The site in question on hydrogenase maturation factor HypA from Actinomycetes mixes greasy side chains with charged and hydroxyl-bearing ones, spread over strands and loops. An antibody has to cover the nonpolar surface while finding partners for any polar groups it takes out of water.

The target sequence is: MAVPQSGLTRSQRAYRQRKPATTGPTVHEFAITQSVVDAACERAAGRRVRSVRVRVGALTAVVPEAMRFCFDLVSEGTSLEGARLDIDQRPGIGLCRTCGRTVSLDDHVLLCHCGSADLAVVSGRELEIVSMEVG

The starting Fv is: VH: EVQLQQSGTVLARPGTSVKMSCKASGYTYTDPFSHWVKQRPGQGLEWIGSISMDSRTTNYKQKFKGKAKLTAVTSASTAYMEVNSLTNEDSAVYYCTRLEMDIYFFYWGQGTLVTVSA VL: DIQMTQTTSSLSASLGDRVTIGCRASQDISKIVNWYQQKPDGAVRLLIYYFDNLASGVPSRFSGSGSGTHFSLTISNLEQEDIGTYFCHQNYDLPWTFGSGTKLEIK

Modelled complex:
Amino acid sequence: MAVPQSGLTRSQRAYRQRKPATTGPTVHEFAITQSVVDAACERAAGRRVRSVRVRVGALTAVVPEAMRFCFDLVSEGTSLEGARLDIDQRPGIGLCRTCGRTVSLDDHVLLCHCGSADLAVVSGRELEIVSMEVG
Amino acid sequence: EVQLQQSGTVLARPGTSVKMSCKASGYTYTDPFSHWVKQRPGQGLEWIGSISMDSRTTNYKQKFKGKAKLTAVTSASTAYMEVNSLTNEDSAVYYCTRLEMDIYFFYWGQGTLVTVSA
Amino acid sequence: DIQMTQTTSSLSASLGDRVTIGCRASQDISKIVNWYQQKPDGAVRLLIYYFDNLASGVPSRFSGSGSGTHFSLTISNLEQEDIGTYFCHQNYDLPWTFGSGTKLEIK
């Protein structure tokens, strides 16, 4: 069976999937979003959800725009259908245990410029529902 | 609640030394590095150095090497700073600060005032 | 050493005003910039970390922004309690360095 095309060539889709930020969702974003919607539905306990606020760290590699797209699709037919998704992005931050410097992990490189890989990751792995509005 | 409690005001003569303390309490997951910052009257903040509560590794701003000595007693959650050969330039408020990693929050002590006068 | 420059040393504003305090790093610091408030009694409080993240317990009228090596703290709807001196801080590299501070007064 041929894979559906969305107006891009096969090479363009593969290229875009290798570059985060400006393209459609990956399997990763679908899986993450499905997990969030499932958890939110469970917490809603049958009540209609008007909004969900989700905290997402940079190290999850989730692209917010892709997550919003996935959320609209995955939430159809659930308690979350039509709900507003608010994404609270958190930066990737590491602390070097060797020298005490702070390291940005937004590029997913877990290495201090002192040469140490002994980092405590203090921000960037978040994936959690912060709040929901039901009614 | 996380607190950094610093030792009290010091009045000192030129040429002497002072040793001040910073005791941490109420935290669950902290950066092992304890940092020290100097503020002269009416002026900005100047980093002095840091010490790892775990390994005792120290870092000093170049101008404070040999001037300030950082030590720690890990079992007491207390960092110490000794400033030697005091001059009028050492009159300042000295702060300690540490990061609580769970919420990414730098807590600051209340400061230790050191006044050096003849 | 990385220099952090705050060109405005003092600022006077009215209750309810919106003020913006700027800070420039002398080199790229991967946006590892924090903002602190120092109250007149000397107490120092973290407001913003990693250029635009609001610290726990800080009112939402405080916000941070930045691009390249230029960073800003914005205080909207000024309140009397906002009196104090505001410092930017880089903890990207050692030694840590701070801006010279911007003293905020409410007229």
């Amino acid at each position: 069976m041929a894979v559906p095309q969305s107006g891009l060539t096969r090479s363009q889709r593969a290229y875009r999937q290798r570059k985060p930020a400006t393209t459609g969702p990956t399997v990763h974003e679908f899986a993450i979003t499905q997990s969030v919607v499932d958890a939110a539905c469970e917490r809603a306990a049958g009540r209609r959800v008007r909004s969900v606020r989700v905290r997402v760290g940079a190290l999850t590699a989730v692209v917010p725009e892709a997550m919003r797209f996935c959320f609209d699709l995955v939430s159809e037919g659930t308690s979350l259908e039509g709900a507003r998704l608010d994404i609270d992005q958190r930066p990737g931050i590491g602390l070097c245990r060797t020298c005490g410097r702070t390291v940005s992990l937004d590029d997913h490189v877990l290495l201090c410029h002192c040469g140490s890989a002994d980092l405590a990751v203090v921000s960037g792995r978040e994936l959690e529902i912060v709040s929901m509005e039901v009614g | 609640e996380v607190q950094l409690q610093q030792s009290g005001t010091v009045l000192a003569r030129p040429g002497t030394s002072v040793k001040m303390s910073c005791k941490a309490s109420g935290y669950t997951y902290t950066d092992p590095f304890s940092h020290w910052v100097k503020q002269r009257p009416g002026q900005g903040l100047e980093w002095i150095g840091s010490i790892s509560m775990d390994s005792r590794t120290t870092n000093y701003k170049q101008k404070f090497k040999g001037k300030a000595k950082l030590t720690a007693v890990t079992s007491a959650s207390t960092a110490y700073m000794e400033v030697n050969s005091l001059t009028n330039e050492d009159s300042a408020v000295y702060y300690c600060t540490r990061l609580e990693m769970d919420i990414y929050f730098f807590y600051w002590g209340q400061g230790t005032l050191v006044t050096v006068s003849a | 050493d990385i220099q952090m420059t705050q060109t405005t040393s003092s600022l006077s504003a009215s209750l309810g005003d919106r003020v913006t305090i700027g800070c420039r790093a002398s080199q790229d610091i991967s946006k590892i910039v924090n903002w602190y408030q120092q109250k007149p009694d000397g107490a120092v409080r973290l407001l913003i970390y990693y250029f635009d993240n609001l610290a726990s317990g800080v009112p939402s009228r405080f916000s941070g922004s930045g691009s390249g090596t230029h960073f800003s703290l914005t205080i909207s709807n000024l309140e009397q309690e906002d009196i104090g001196t505001y410092f930017c801080h880089q903890n990207y590299d050692l030694p840590w360095t701070f801006g010279s501070g911007t003293k905020l007064e409410i007229k």

Numbering runs sequentially along each chain, and antibody residues are labelled heavy or light. Each variant is compared with the parent, meaning the best design so far. All structures and outcomes here are computed, and none is measured at the bench.

The first mutation is heavy D102E, at a CDR-H3 aspartate with no stable contact to the target. The variant is predicted to bind about as well as the parent. Glutamate finds no partner either, so the extra methylene probably matters little, and the parent stays.

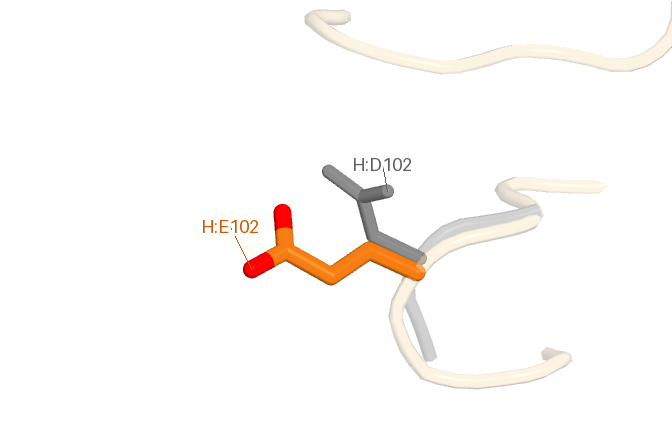
Heavy D102E, with the old side chain gray and the new one orange; target residues, blue in close-ups, are too distant to be drawn here. Throughout, dashed lines are the polar contacts of just the one model drawn; a bond that most other predictions lack is treated as absent in the text.

Heavy T57N changes a CDR-H2 threonine that grazes target T98. With it in place, modelled binding stays level. Asparagine brushes the same residue, suggesting that either small polar group fits this edge. The mutation is not kept.

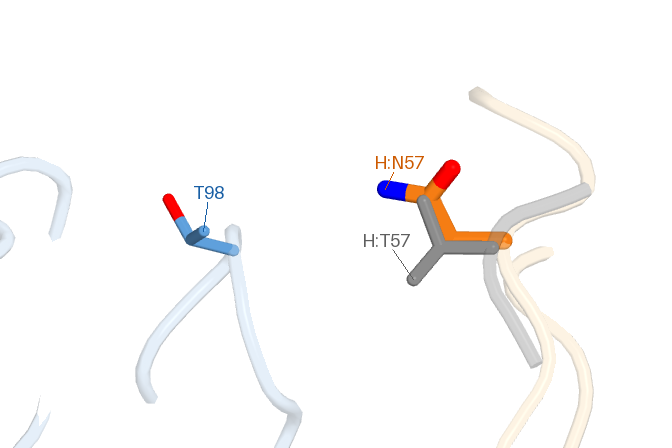
Heavy T57N beside target T98.

Light Y49G removes a framework tyrosine that hydrogen-bonds to target R90 and rests against target I93. Once glycine is in the sequence, affinity is expected to be lower. Both contacts vanish, as do the packing of heavy L99 on target L95 and the backbone pairing of light N91 with target T102. The ring probably helps seat the wider interface, and it stays.

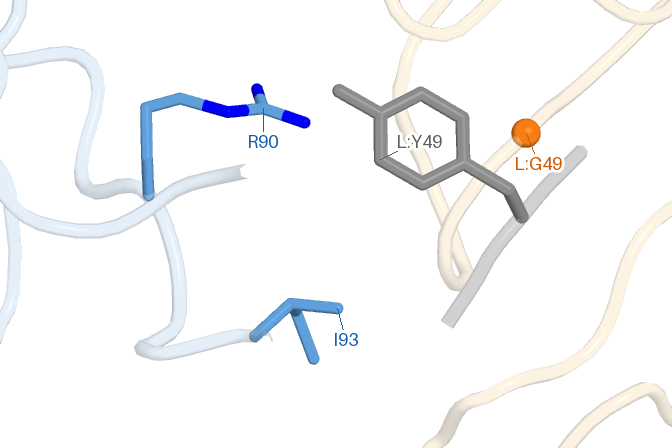
Light Y49G with target R90 and I93.

Light N91Y+D93E alters CDR-L3, where the asparagine hydrogen-bonds to target T102 and the aspartate forms a salt bridge with target R101. This variant is predicted to bind worse and is dropped. The pose shifts: light Y91 keeps a backbone hydrogen bond to target T102 but loses the backbone-to-backbone pairing, and light E93 has no steady partner. Either the bulky ring or the missing salt bridge could be responsible.

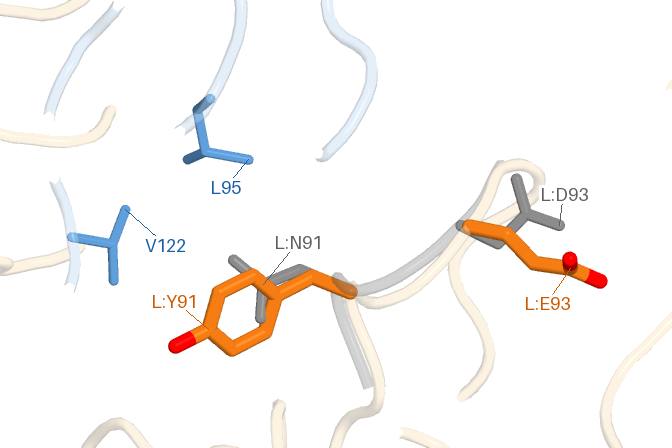
Light N91Y+D93E, with the old binder overlaid on the new pose and target L95 and V122 drawn.

Light I32T+L94K replaces an isoleucine lying across target T102, V103 and S104, and a leucine leaning on target R101. With both in place, predicted binding falls sharply, so the parent stands. No reliable pose emerges to inspect. Threonine may offer too little nonpolar surface, and lysine may repel the arginine.

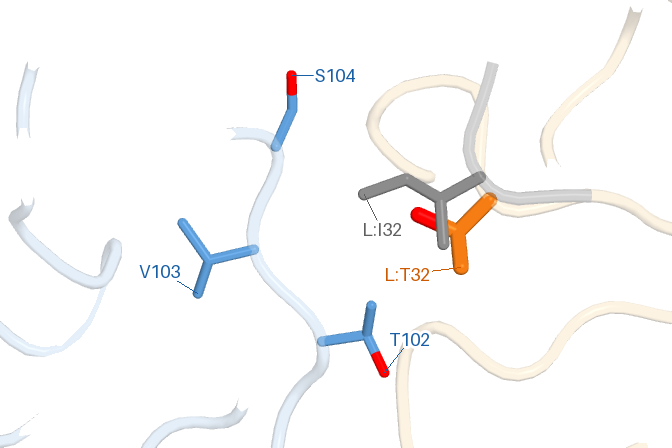
Light I32T with target T102, V103 and S104.

Next comes heavy F33L + light Y50S+D93Y. Heavy F33 covers target T98, C99 and G100; light Y50 lies against target P91 and I93 and hydrogen-bonds to target S104 and D106; light D93 pairs with target R101. With these mutations in the sequence, computed affinity is far lower, and none is kept. The complex cannot be placed with confidence. Giving up two aromatic rings and a charge plausibly removes too much, though the individual costs are unknown.

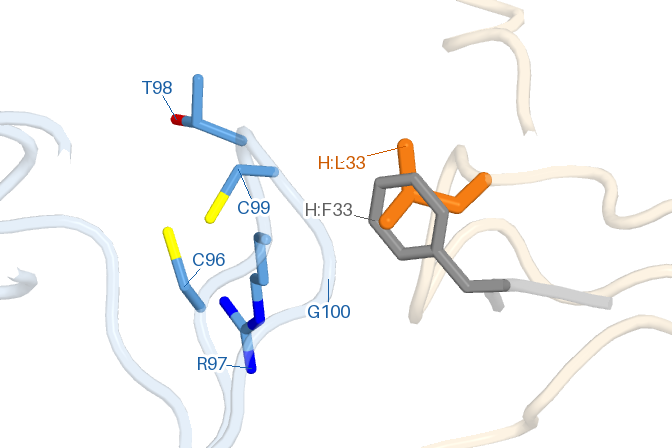
Heavy F33L with target C96, R97, T98, C99 and G100.

Heavy S55Y+T57V+Y104L changes a serine with no steady contact, the threonine grazing target T98, and a tyrosine covering target I93 and V122. The variant binds worse in the prediction and is set aside. Heavy Y55 reaches target R97, T98 and D118, while heavy V57 remains marginal. Heavy L104 keeps target V122 but lets go of target I93, as does light Y49. Uncovering that isoleucine may outweigh the new contacts.

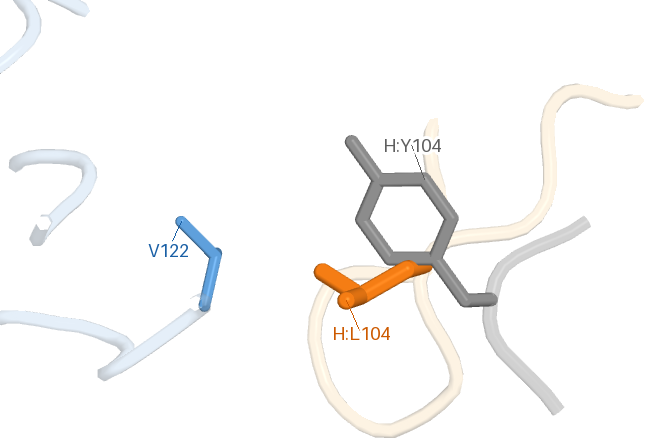
Heavy Y104L near target V122, with the old binder overlaid on the new pose.

Light I32F+D93W+L94I revisits the isoleucine over target T102 to S104 and the residues that meet target R101. With these in place, modelled binding falls steeply, and the parent is retained. There is no trustworthy pose, but large rings could crowd the surface, and tryptophan cannot supply the aspartate's charge.

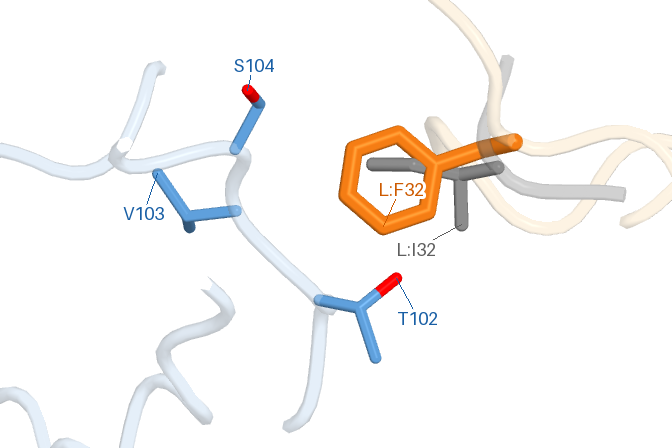
Light I32F with target T102, V103 and S104.

Light N91F+Y92I exchanges the asparagine bonded to target T102 and the tyrosine resting on target H113. Once both are in, affinity is predicted to be lower, and neither is kept. Light F91 loses the backbone-to-backbone pairing, and light I92 merely skims target T102. The pose shifts much as it does with light N91Y+D93E, which points to an aromatic ring at light 91 as a likely shared cause.

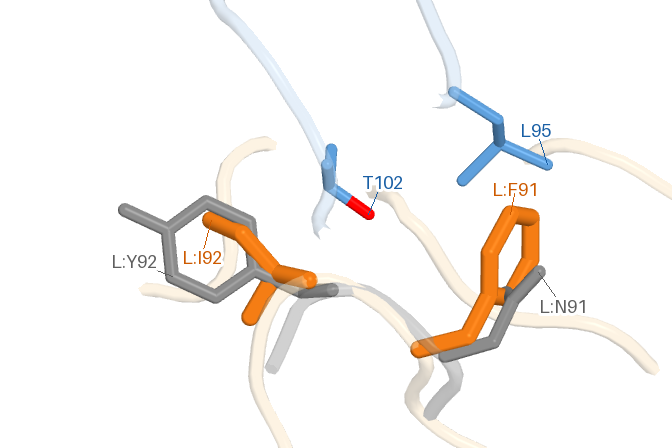
Light N91F+Y92I, with the old binder overlaid on the new pose and target L95 and T102 drawn.

Light N53Q lengthens a CDR-L2 amide that sits against target P91. This variant is predicted to bind better and becomes the parent. Glutamine keeps the proline contact and adds a hydrogen bond to target R90, although light N91 gives up a backbone hydrogen bond to target T102. The added reach may explain the gain, but the new bond does not persist in later models.

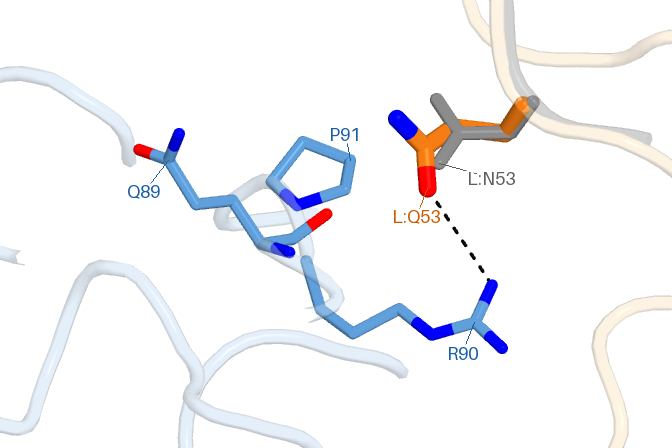
Light N53Q with target Q89, R90 and P91.

Light L54V shortens the neighbouring leucine, which has no lasting target contact. With valine in place, computed binding stays level. It makes no contact either, consistent with a position outside the interface, and the parent keeps leucine.

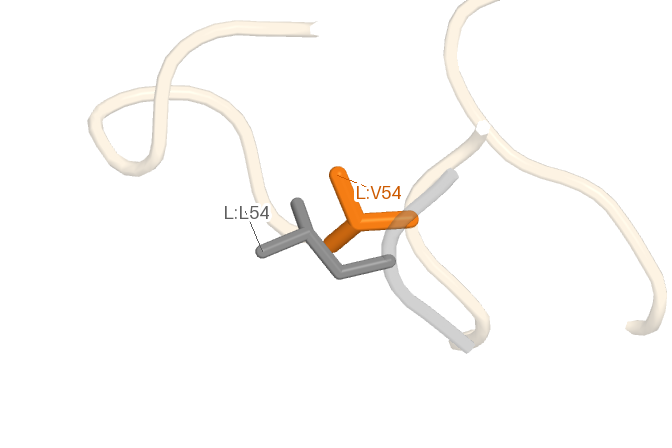
Light L54V, with no target residue near enough to draw.

Heavy R56G + light N91D removes an arginine with no stable target partner and puts a charge on the residue bonded to target T102. With this pair in the sequence, expected affinity is higher, and both carry forward. Heavy G56 makes no contact, and light D91 preserves the asparagine's hydrogen bonding, so the contacts do not explain the gain. Both mutations make the antibody more negative, which might suit the site's arginines, but neither is tested alone.

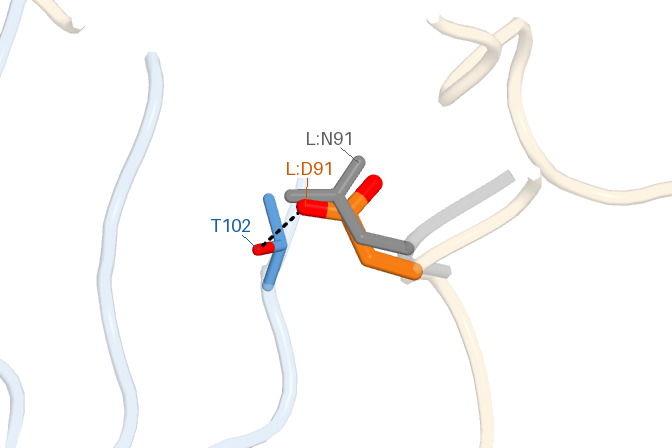
Light N91D beside target T102.

Heavy T57S+M101L+D102E changes the threonine near target T98, a methionine lying on target L95 and V122, and the unengaged CDR-H3 aspartate. The variant is predicted to bind about as well, leaving the parent unchanged. Heavy L101 covers the same residues, heavy S57 and E102 have no steady contacts, and heavy N59 loses its hydrogen bond to the backbone of target C99. Leucine seems an adequate substitute on this greasy patch.

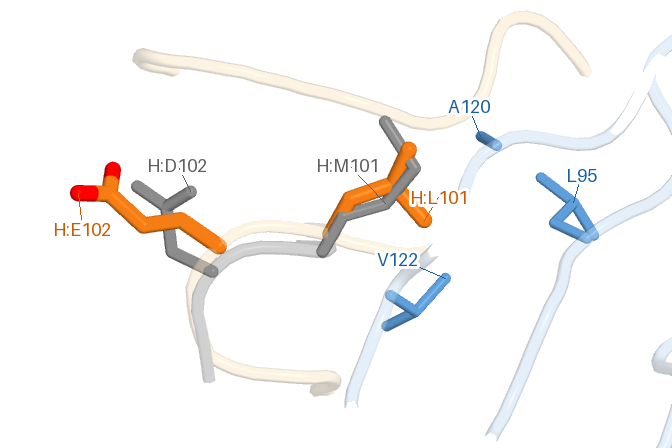
Heavy M101L+D102E with target L95, A120 and V122.

Heavy T57S + light I32M again trims the threonine by target T98, this time also replacing the isoleucine across target T102 to S104. With both in place, predicted binding falls, and they are discarded. Heavy S57 and light M32 touch the same residues as their predecessors, but light D91 loses its backbone pairing and light Y50 no longer packs against target S104. Since heavy T57S is tolerated in the previous variant, the longer, more flexible methionine is the likelier cause.

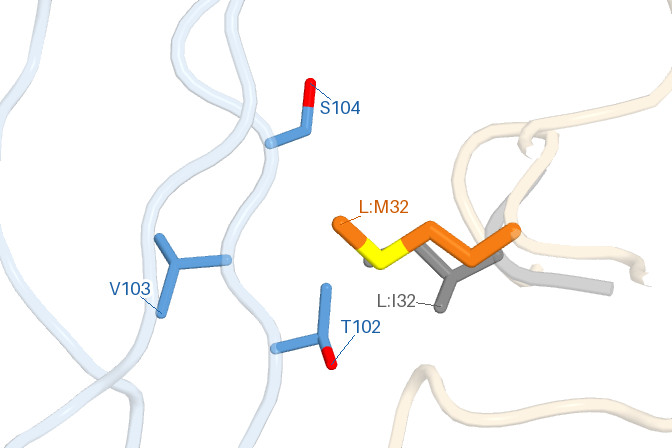
Light I32M with target T102, V103 and S104.

Heavy M101Y + light Q53K+Y92Q replaces the methionine on target L95 and V122, the glutamine on target P91 and the tyrosine on target H113. Once these are in, modelled affinity is lower, so the parent stays. Heavy Y101 adds target A120 and light K53 bonds to the backbone of target Q89, but light Q92 makes only glancing contacts. Losing the ring against the histidine may be the cost, although nothing isolates it.

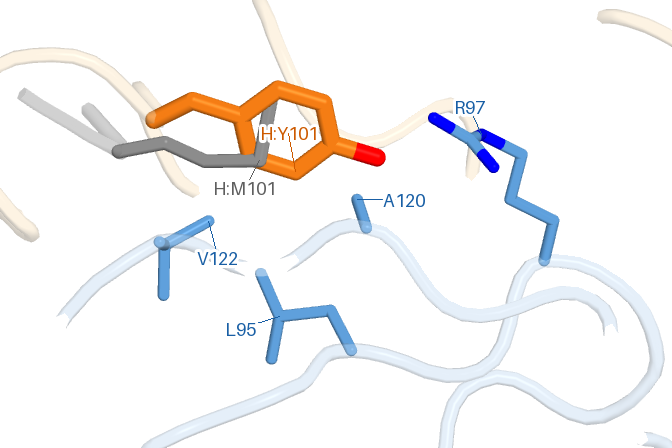
Heavy M101Y with target L95, R97, A120 and V122.

Heavy D31S+M101L + light V33L changes an aspartate against target L95, the methionine on target L95 and V122, and a valine with no steady target contact. The variant is predicted to bind better and becomes the parent. Heavy S31 only brushes target L95, heavy L101 covers target L95 and A120, and light L33 makes no contact. Heavy Y104 gains packing on target T102, while heavy N59 and L99 lose their contacts. Because heavy M101L also appears in a neutral variant, removing a charge beside the target leucine or subtly reshaping CDR-L1 may contribute, but the credit cannot be divided.

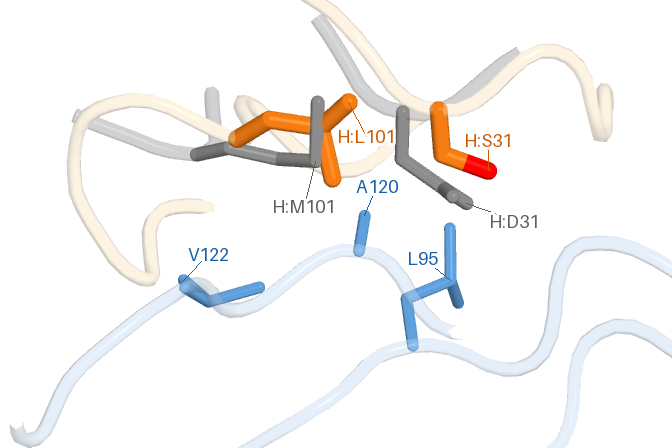
Heavy D31S+M101L with target L95, A120 and V122.

The best design overall therefore carries heavy D31S+R56G+M101L and light V33L+N53Q+N91D. Its interface is modelled with confidence, and it is predicted to bind far better than the starting Fv.

Its sequence is: VH: EVQLQQSGTVLARPGTSVKMSCKASGYTYTSPFSHWVKQRPGQGLEWIGSISMDSGTTNYKQKFKGKAKLTAVTSASTAYMEVNSLTNEDSAVYYCTRLELDIYFFYWGQGTLVTVSA VL: DIQMTQTTSSLSASLGDRVTIGCRASQDISKILNWYQQKPDGAVRLLIYYFDQLASGVPSRFSGSGSGTHFSLTISNLEQEDIGTYFCHQDYDLPWTFGSGTKLEIK

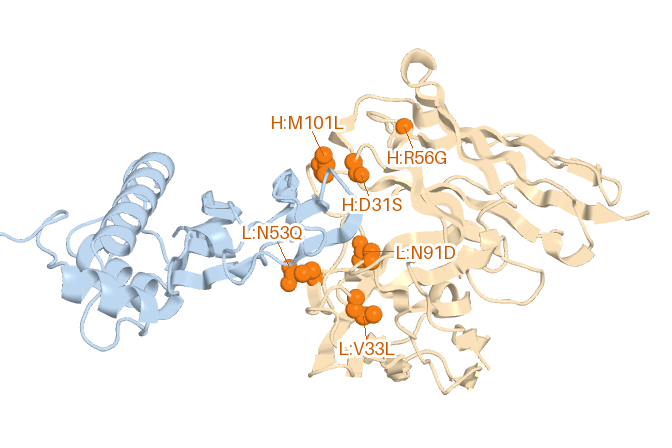
The whole final complex, with the target pale blue, the binder pale orange and the side chains that differ from the start shown as orange spheres.

For this target, the predictions favor an interface built on aromatic rings and compact aliphatic side chains. Light Y49, light Y50 and heavy Y104 surround target I93, with light Y50 also hydrogen-bonding to target S104 and D106, and heavy Y104 to target T102. Heavy F33 covers target R97, C99 and G100, and light Y92 rests on target H113. Isoleucine suits light 32 over target T102 to S104, leucine or methionine suits heavy 101 over target L95, and glutamine is preferred to asparagine at light 53 beside target P91.

In CDR-L3, they favor a small polar residue at light 91 that preserves backbone pairing with target T102, along with aspartate at light 93 and leucine at light 94 to hold target R101. The changes to avoid are stripping the contacting aromatics, putting a ring at light 91, replacing light I32 and giving up the salt bridge, though only light Y49G is shown to be costly on its own. Predicted binding improves when that core is kept and the changes are modest in size or away from the contacts.